# Minibinder mutations against biopolymer transporter Tol

The target was biopolymer transporter Tol from a Planctomycetaceae bacterium, possibly one domain of it.

Target sequence: MASSQRQRQFSWVISLGLLAVTCQPASTAEPQQLTRDGQLKFSPTFINGGRKLVFSAHNQPKRVSIIELDLATGKQSLHYPVGSDSQFDIAVSRDGTFECFARSGGIRQLSLVIRNLVTKKETLFHPPGALRSTIRTPRFTPDNKRIVMTINAPGGQQIISMNLQGKDVRKLTASNGINGWADISPDGRTIVFSSSRNGALDLWLMDANGENQRQLIHSARRDIYPTWSPDGQRIAFTSARDGNQEIYIVDRDGNNLRRLTRHPERDSFPVWHPDGQRLLTISERRGRFDFYLWDVSTTAALDTP

Starting minibinder sequence: NNVFKGLTKEDVDFAESPYDLREIIIEKSGVDELTDEEEKLILKILKKVDLGDDEFSEFIEELVK

The predicted pose of the binder on its target:
Amino acid sequence: MASSQRQRQFSWVISLGLLAVTCQPASTAEPQQLTRDGQLKFSPTFINGGRKLVFSAHNQPKRVSIIELDLATGKQSLHYPVGSDSQFDIAVSRDGTFECFARSGGIRQLSLVIRNLVTKKETLFHPPGALRSTIRTPRFTPDNKRIVMTINAPGGQQIISMNLQGKDVRKLTASNGINGWADISPDGRTIVFSSSRNGALDLWLMDANGENQRQLIHSARRDIYPTWSPDGQRIAFTSARDGNQEIYIVDRDGNNLRRLTRHPERDSFPVWHPDGQRLLTISERRGRFDFYLWDVSTTAALDTP
Amino acid sequence: NNVFKGLTKEDVDFAESPYDLREIIIEKSGVDELTDEEEKLILKILKKVDLGDDEFSEFIEELVK
Repeated sequence: MASSQRQRQFSWVISLGLLAVTCQPASTAEPQQLTRDGQLKFSPTFINGGRKLVFSAHNQPKRVSIIELDLATGKQSLHYPVGSDSQFDIAVSRDGTFECFARSGGIRQLSLVIRNLVTKKETLFHPPGALRSTIRTPRFTPDNKRIVMTINAPGGQQIISMNLQGKDVRKLTASNGINGWADISPDGRTIVFSSSRNGALDLWLMDANGENQRQLIHSARRDIYPTWSPDGQRIAFTSARDGNQEIYIVDRDGNNLRRLTRHPERDSFPVWHPDGQRLLTISERRGRFDFYLWDVSTTAALDTP
Repeated sequence: NNVFKGLTKEDVDFAESPYDLREIIIEKSGVDELTDEEEKLILKILKKVDLGDDEFSEFIEELVK
């Protein structure tokens, strides 16, 4: 099945090489569970060289706050003081001098807050002309000069870039439908994103200026949340291609696609640890959502199912 | 009465988290808040975002019965 014969790895063979069709044990090493509160949480990113996570979580009735988790102690604390607005989707610039996040006055009243951590100055960006405000997954470029994000626009969701003053706005995509979840390669030259332009949400690449858009991979189901490894050689993403949402990794050229996680329940929203050898997920287990950290340096390739 | 009535695949394509979906439902239905039971259904709906348009519509029709 599709193929599948191969069991690939499915039978012991006396062969040259230790890759003879072995039944790989269920040896995706058990992930390290980083939280146990089961609280709804999303959009994590590592800070302080991987010693902390910042993420969005429900805090206080019906409000989203940005929370820090200290990975050495397990302690959680507010990243920003609690206000009346929800705050979510934090991004931090590579040099640590800027942060940005979405702030909600309601679904039609989202703004992006861009904060200079040295001067304490804030800049607000309000998406232009949208019938329904949306700001998703802002990312700083590695040179700390621009922010790339998804907004609503005529014809669907589009990826834009802008400078840190909320100006010089450039539309990077134009196809009707969904274009979003952009991530910028570590060298700043390539953007991976999801697009529905050919029907299903698939992964696409483009140059940082929006040119040379090309499909990276395809499946019949959603492929979303792509993210570059720290060395720029691999992309991790969420896909429902084998049923439920699970994590896959592919080389930047689209080769060597492999499935990282196998669980009857969701594994989603991969984030590379700065070491390039571990991958964070938001994983659902019995209705509880927690962070899990997976060692991807030892993940065996699986052929099929 | 049923806060999920009329929820479309396009609505859930914007919903990257339970928070997003909750806000969409509140805005579309006009209620001030969701009940505890309705909050539990948000996660069930979010698990269906991978369905095609027709399949999602059928799921919502069954959910609102």

All structures and binding effects here were computed, and none has been tested experimentally.

## Round 1: D13E, F14Y, E23Q

Together, D13E, F14Y and E23Q were expected to improve binding. The starting design had no reliable pose, so there were no earlier contacts to compare. The binder's new Tyr14, in a loop, rested against the target's Arg136, Thr150, Gln157, Ile178 and Trp181, a mixed polar and hydrophobic patch that plausibly suited an aromatic ring with a hydroxyl. Glu13 made a backbone hydrogen bond to target Arg222, while Gln23 in helix 1 only grazed target Ile107 and Arg132. No mutation could be credited alone, and all three were kept.

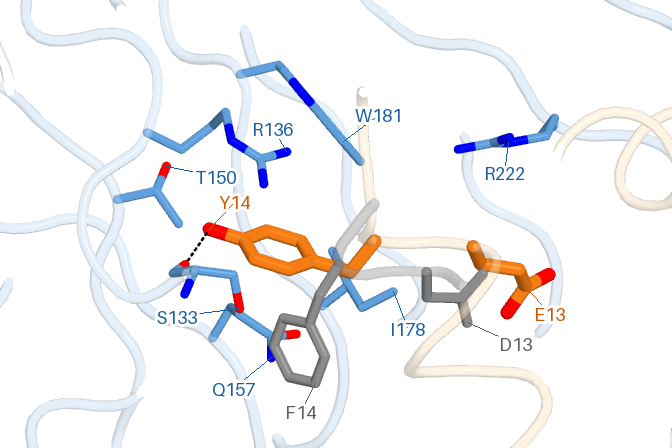
F14Y and D13E near target Arg136, Ile178, Trp181 and Arg222, with old side chains gray, new ones orange and target residues blue. Here and below, any dashes link polar atoms that lie close in one sampled model; the text follows the consensus of the predictions, so the two can differ.

## Round 2: E16Q, Y19W, L41A

The E16Q, Y19W and L41A mutations compromised predicted affinity and were dropped. The binder's loop residue Glu16 had formed a salt bridge to target Arg136 and a hydrogen bond to Ser43, though it sat near the like-charged Asp89. Binder Tyr19 in helix 1 had leaned on target Val64, Ser86 and Phe88, and Leu41 in helix 2 had no stable contact. The variant could not be placed with confidence, leaving the cause unclear.

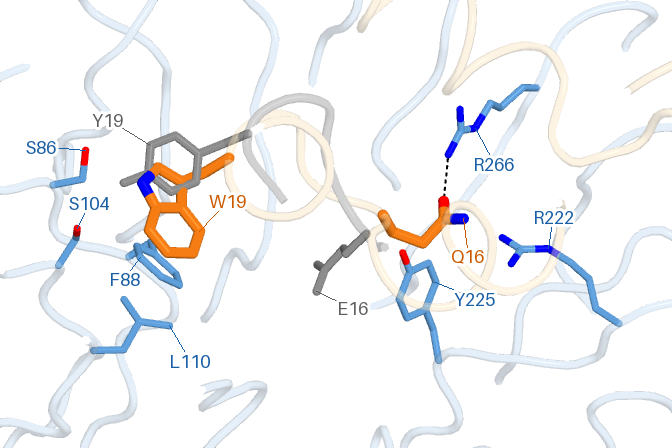
E16Q and Y19W with target Ser86, Phe88, Arg222 and Tyr225.

## Round 3: E16Q, Y19W

Following E16Q and Y19W alone, the binder was predicted to bind less tightly than the best design so far. The pose was again uncertain, so L41A had not been necessary for the previous loss. This pair removed a charge and enlarged a ring at once, and nothing separated those effects. The round 1 design stayed.

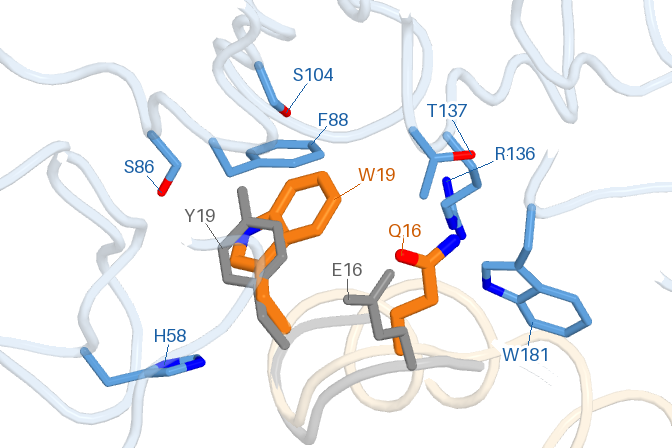
E16Q and Y19W with target Ser86, Phe88, Arg136 and Trp181.

## Round 4: Y19W, L21I, I26L

Modeling suggested that, upon Y19W, L21I and I26L in helix 1, the binder gained affinity. Trp19 kept the tyrosine's contacts with target Val64, Ser86 and Phe88, reached Ser104 and Leu110, and hydrogen-bonded to Ser86. The larger indole probably covered this patch more fully, although the mutation was not isolated. Binder position 21 stayed off the target, and Leu26 met target Ile107 as isoleucine had.

Elsewhere, binder Pro18 and Glu39 picked up contacts with target His58 and Lys62, respectively, and binder Asp50 gained a salt bridge to Arg222. All three mutations went forward.

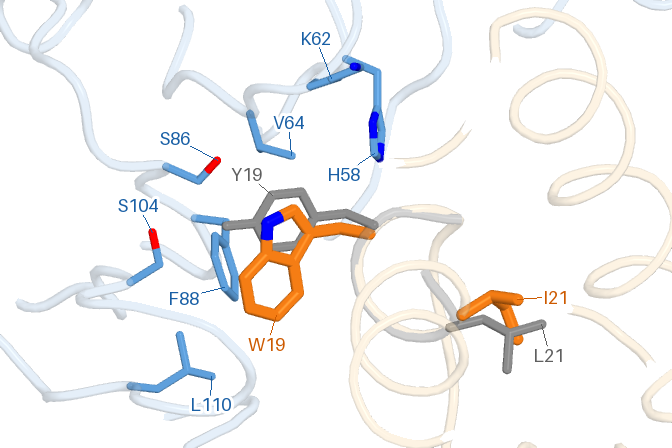
Y19W and L21I with target Val64, Ser86, Phe88, Ser104 and Leu110.

## Round 5: E33L, L34F, E39D

In the model, E33L, L34F and E39D strongly disfavored binding and were discarded. All three binder positions had faced target Lys62: loop residue Glu33 formed a salt bridge, Leu34 brushed it, and Glu39 in helix 2 lay against it. Removing one acid and shortening another may have left that lysine poorly partnered, but the variant had no dependable pose to check.

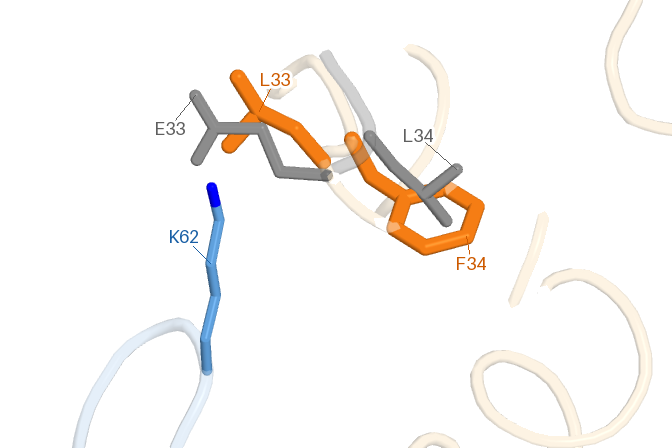
E33L and L34F near target Lys62, with the variant laid onto the earlier design's pose.

## Round 6: E13D, L46Q, K47R

Under E13D, L46Q and K47R, predicted binding was much worse. Binder Asp13 kept the backbone hydrogen bond to target Arg222 and added a salt bridge to it, but lost Leu201 while still touching Ile178. In helix 2, Gln46 gave up leucine's faint contact with target Arg266. Arg47 lost lysine's salt bridge to target Glu284 and only skimmed Gly287 and Phe289. These conservative swaps at 13 and 47 preserved charge but changed partners, perhaps because reach mattered too. None of the three was kept.

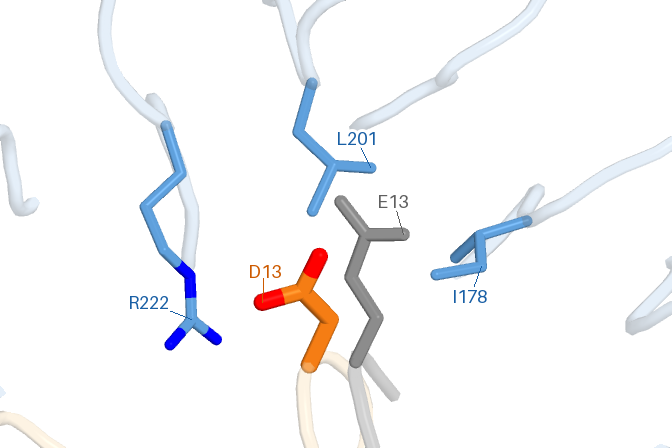
E13D with target Ile178, Leu201 and Arg222.

## Round 7: E16Q, K48A, G52D, S57N

E16Q, K48A, G52D and S57N were expected to strengthen binding. Binder Gln16 gave up the salt bridge to target Arg136 but still lay against Arg136, Tyr225 and Phe269, and kept hydrogen bonds to Ser43 and Trp181. It also hydrogen-bonded to target Asp89, so a neutral amide plausibly relieved the repulsion between two acids.

Binder positions 48 and 57 stayed off the target, and loop position 52 still only grazed target Arg221. All four mutations were carried forward. The design now held both E16Q and Y19W, the losing pair from round 3, so their effect apparently depended on the surrounding sequence.

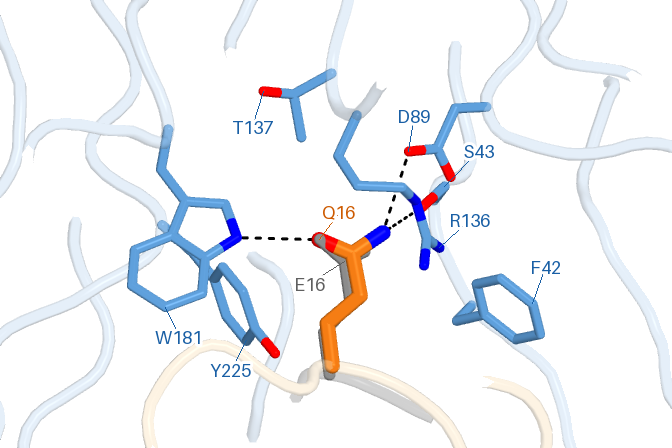
E16Q with target Ser43, Asp89, Arg136, Trp181 and Tyr225.

## Round 8: N1M, I25V, L41A

The N1M, I25V and L41A mutations left predicted affinity about the same. These binder positions, at the N-terminus and in helices 1 and 2, had no lasting target contact before or after, consistent with a neutral result. The round 7 design stayed.

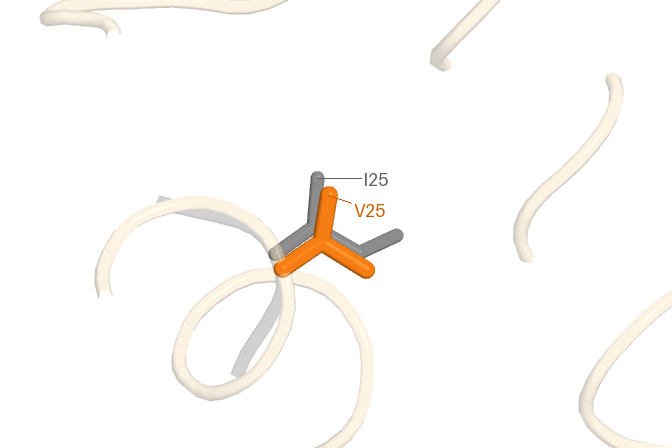
I25V, with no target residue close enough to be drawn.

## Round 9: N2K, E10K, V64A

Following N2K, E10K and V64A, the binder was predicted to bind about as tightly as the best design so far. Its loop positions 2 and 10 and its own position 64 in helix 3 made no stable target contact with either side chain. Even a charge reversal seemed tolerated there, but the mutations were not adopted.

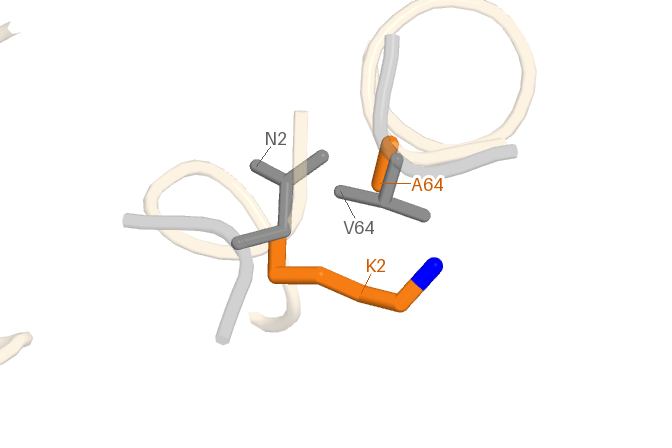
N2K and V64A, with no target residue close enough to be drawn.

## Round 10: Y14A, Q16E

Modeling suggested that, upon Y14A and Q16E, the binder lost affinity. Ala14 touched only target Ile178, giving up the ring's broad packing and a hydrogen bond to Thr150. Glu16 regained the salt bridge to target Arg136, along with the repulsion from Asp89. Binder Glu13 also lost target Ile178, and Asp50 lost Arg222 and Ala240. Either mutation could have contributed, and both were dropped.

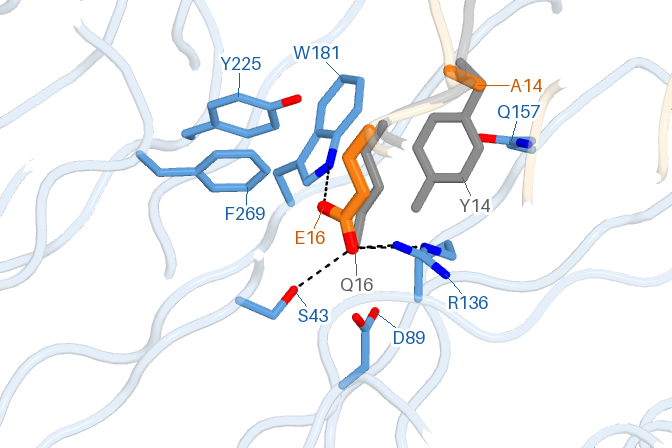
Q16E and Y14A with target Asp89, Arg136, Gln157 and Trp181.

## Round 11: R22Y, E33L

R22Y and E33L strongly disfavored binding in the model and were not kept. Binder Tyr22 in helix 1 rested on target Lys62, which arginine had only brushed. Leu33 also touched that lysine but could not replace glutamate's salt bridge, and binder Gln23 lost its hydrogen bond to the backbone of target Arg108. Both variants containing E33L had now done badly, suggesting that Lys62 preferred an acidic partner, though the mutation was never tried alone.

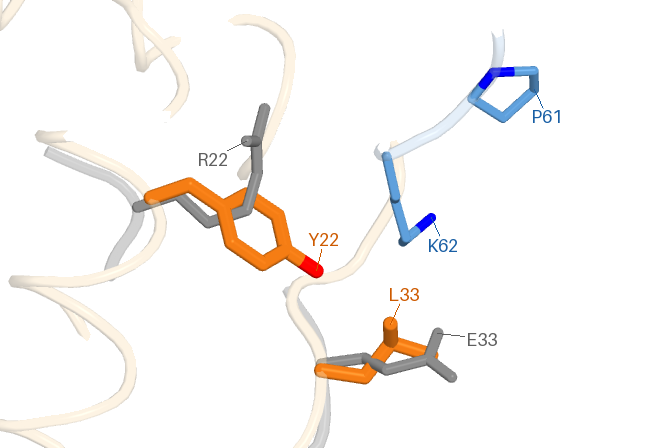
R22Y and E33L with target Pro61 and Lys62.

## Round 12: E13Y, S17L, P18E

Under E13Y, S17L and P18E, predicted binding was far worse, and the set was discarded. Binder Glu13 had contacted target Ile178 and Arg222, Ser17 had sat against Phe42, and Pro18 at the start of helix 1 had lightly touched Leu40 and His58. Bulkier side chains and the loss of proline's rigidity might have distorted this stretch, but no reliable pose emerged to show it.

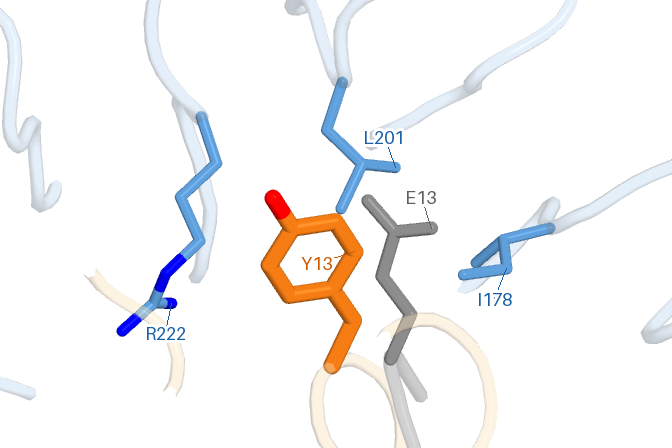
E13Y with target Ile178, Leu201 and Arg222.

## Round 13: A15N, R22M, L26V

A15N, R22M and L26V were expected to weaken binding greatly and were dropped. Binder Ala15, in the loop, had grazed target Arg222 and Tyr225, Arg22 had grazed Lys62, and Leu26 had rested on Ile107. Valine is shorter and less helix-friendly than leucine, which may have mattered. However, the variant's placement was uncertain, and those modest contacts did not explain so large a loss.

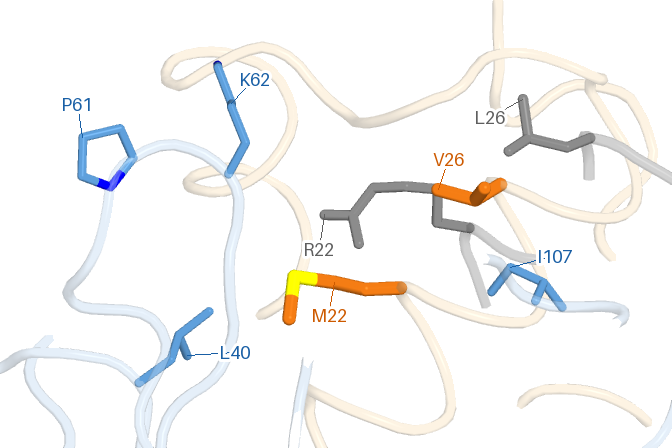
L26V and R22M with target Leu40, Lys62 and Ile107.

## Round 14: N2E, Y14A, R22A, E55D

The N2E, Y14A, R22A and E55D mutations severely compromised predicted affinity. Binder Ala14 retained only target Gln157 and Ile178, Ala22 no longer reached Lys62, and the shorter Asp55 in helix 3 lost glutamate's salt bridge to Arg221. Position 2 stayed off the target.

Binder Leu34 and Asp36 found new polar contacts with target Lys62, but Glu13 lost Ile178, Trp19 lost Leu110, and Gln23 lost its bond to Arg108. The shortened side chains may have loosened several patches at once, and nothing was kept.

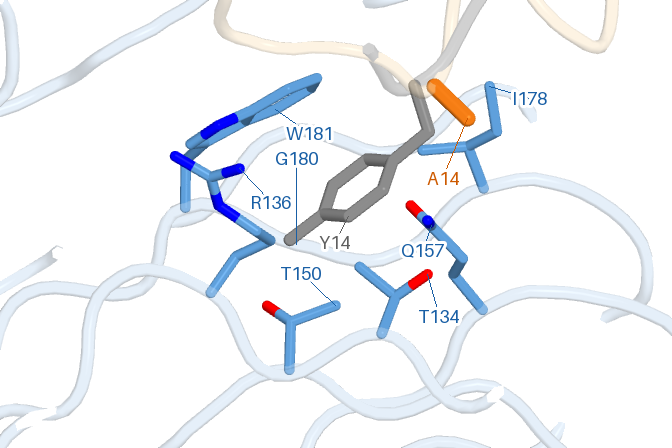
Y14A with target Arg136, Gln157, Ile178 and Trp181.

## Round 15: Y14M, V49D

Following Y14M and V49D, the binder was predicted to bind far less tightly. Met14 kept much of tyrosine's packing but lost target Arg136 and the hydrogen bond to Thr150. Asp49 in helix 2 still lay against target Arg222, as valine had, and added salt bridges to Arg222 and Arg266 and a hydrogen bond to Gln245.

Binder Arg22 settled against target Lys62, while Gln16 lost its bond to Asp89, Trp19 lost Leu110, and Gln23 lost its bond to Arg108. The new salt bridges apparently did not compensate, perhaps because the ring at 14 mattered more or because burying a charge at 49 was costly. Both mutations were dropped.

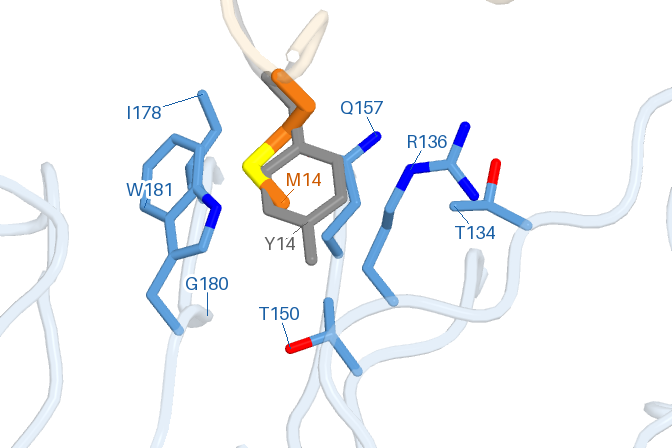
Y14M with target Arg136, Thr150, Gln157, Ile178 and Trp181.

## Round 16: I25V, I42L

Modeling suggested that, upon I25V and I42L, the binder gained affinity, and both were kept. Neither position, in helices 1 and 2, had a stable target contact before or after. Binder Gln16 gained packing against target Trp181 but lost its hydrogen bond to Asp89, and Arg22 gained packing against Lys62. These shifts did not clearly explain the gain. I25V had been part of a neutral set in round 8, so internal repacking involving Leu42 was one possibility.

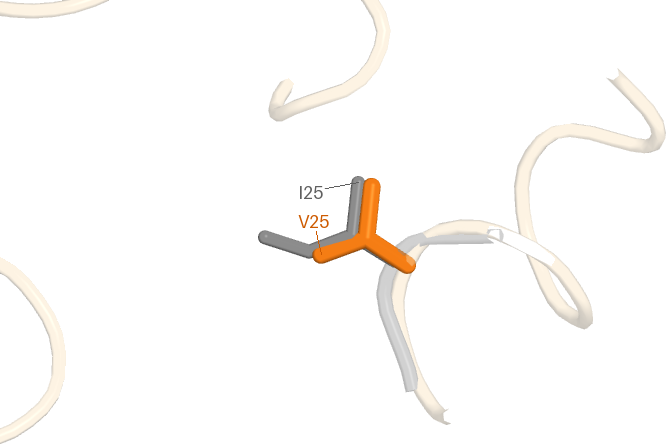
I25V, with no target residue close enough to be drawn.

## The final design

The round 16 design was the best overall, with far better predicted binding than the start and a confidently modeled interface. It carried D13E, F14Y, E16Q, Y19W, L21I, E23Q, I25V, I26L, I42L, K48A, G52D and S57N.

Final sequence: NNVFKGLTKEDVEYAQSPWDIRQIVLEKSGVDELTDEEEKLLLKILKAVDLDDDEFNEFIEELVK

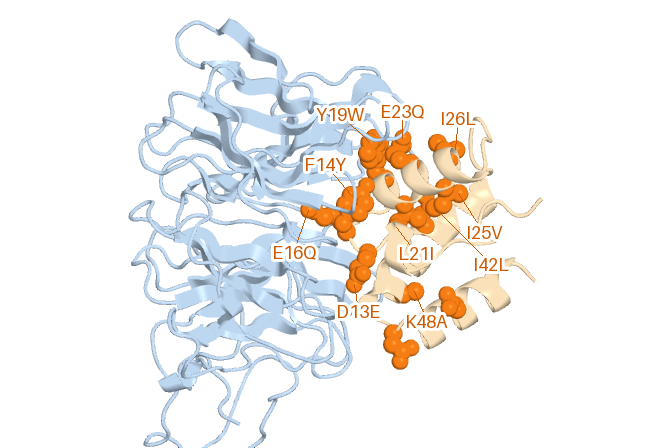
The whole final complex, with the target pale blue, the binder pale orange and side chains that differ from the start as orange spheres.

## What this target wants from a binder

The predictions favored two aromatic anchors on the binder: Tyr14 against target Gln157, Ile178 and Trp181, and Trp19 across target Val64, Ser86, Phe88, Ser104 and Leu110. Between them, the best design had a neutral Gln16, hydrogen-bonding to target Ser43 and Trp181 without putting an acid beside Asp89. Binder Glu13, Ser17 and Pro18 supplied flanking contacts, and Gln23 bonded to the backbone of target Arg108.

Around these anchors, the models favored acids facing the target's basic residues. Binder Asp20 paired with Arg136, Glu27 with Arg108 and Arg132, Glu33 with Lys62, Asp50 with Arg222 and Arg266, and Glu55 with Arg221. Binder Lys47 answered target Glu284, while Leu43 and Val49 added nonpolar packing.

The predictions argued against losing the ring at binder position 14, removing the acid at 33, replacing Arg22, or altering side-chain reach at 13, 47 and 55, although each was tried only alongside other mutations. Extra salt bridges did not guarantee better predicted binding, so the models favored preserving the aromatic packing and existing charge pairs over simply adding charge.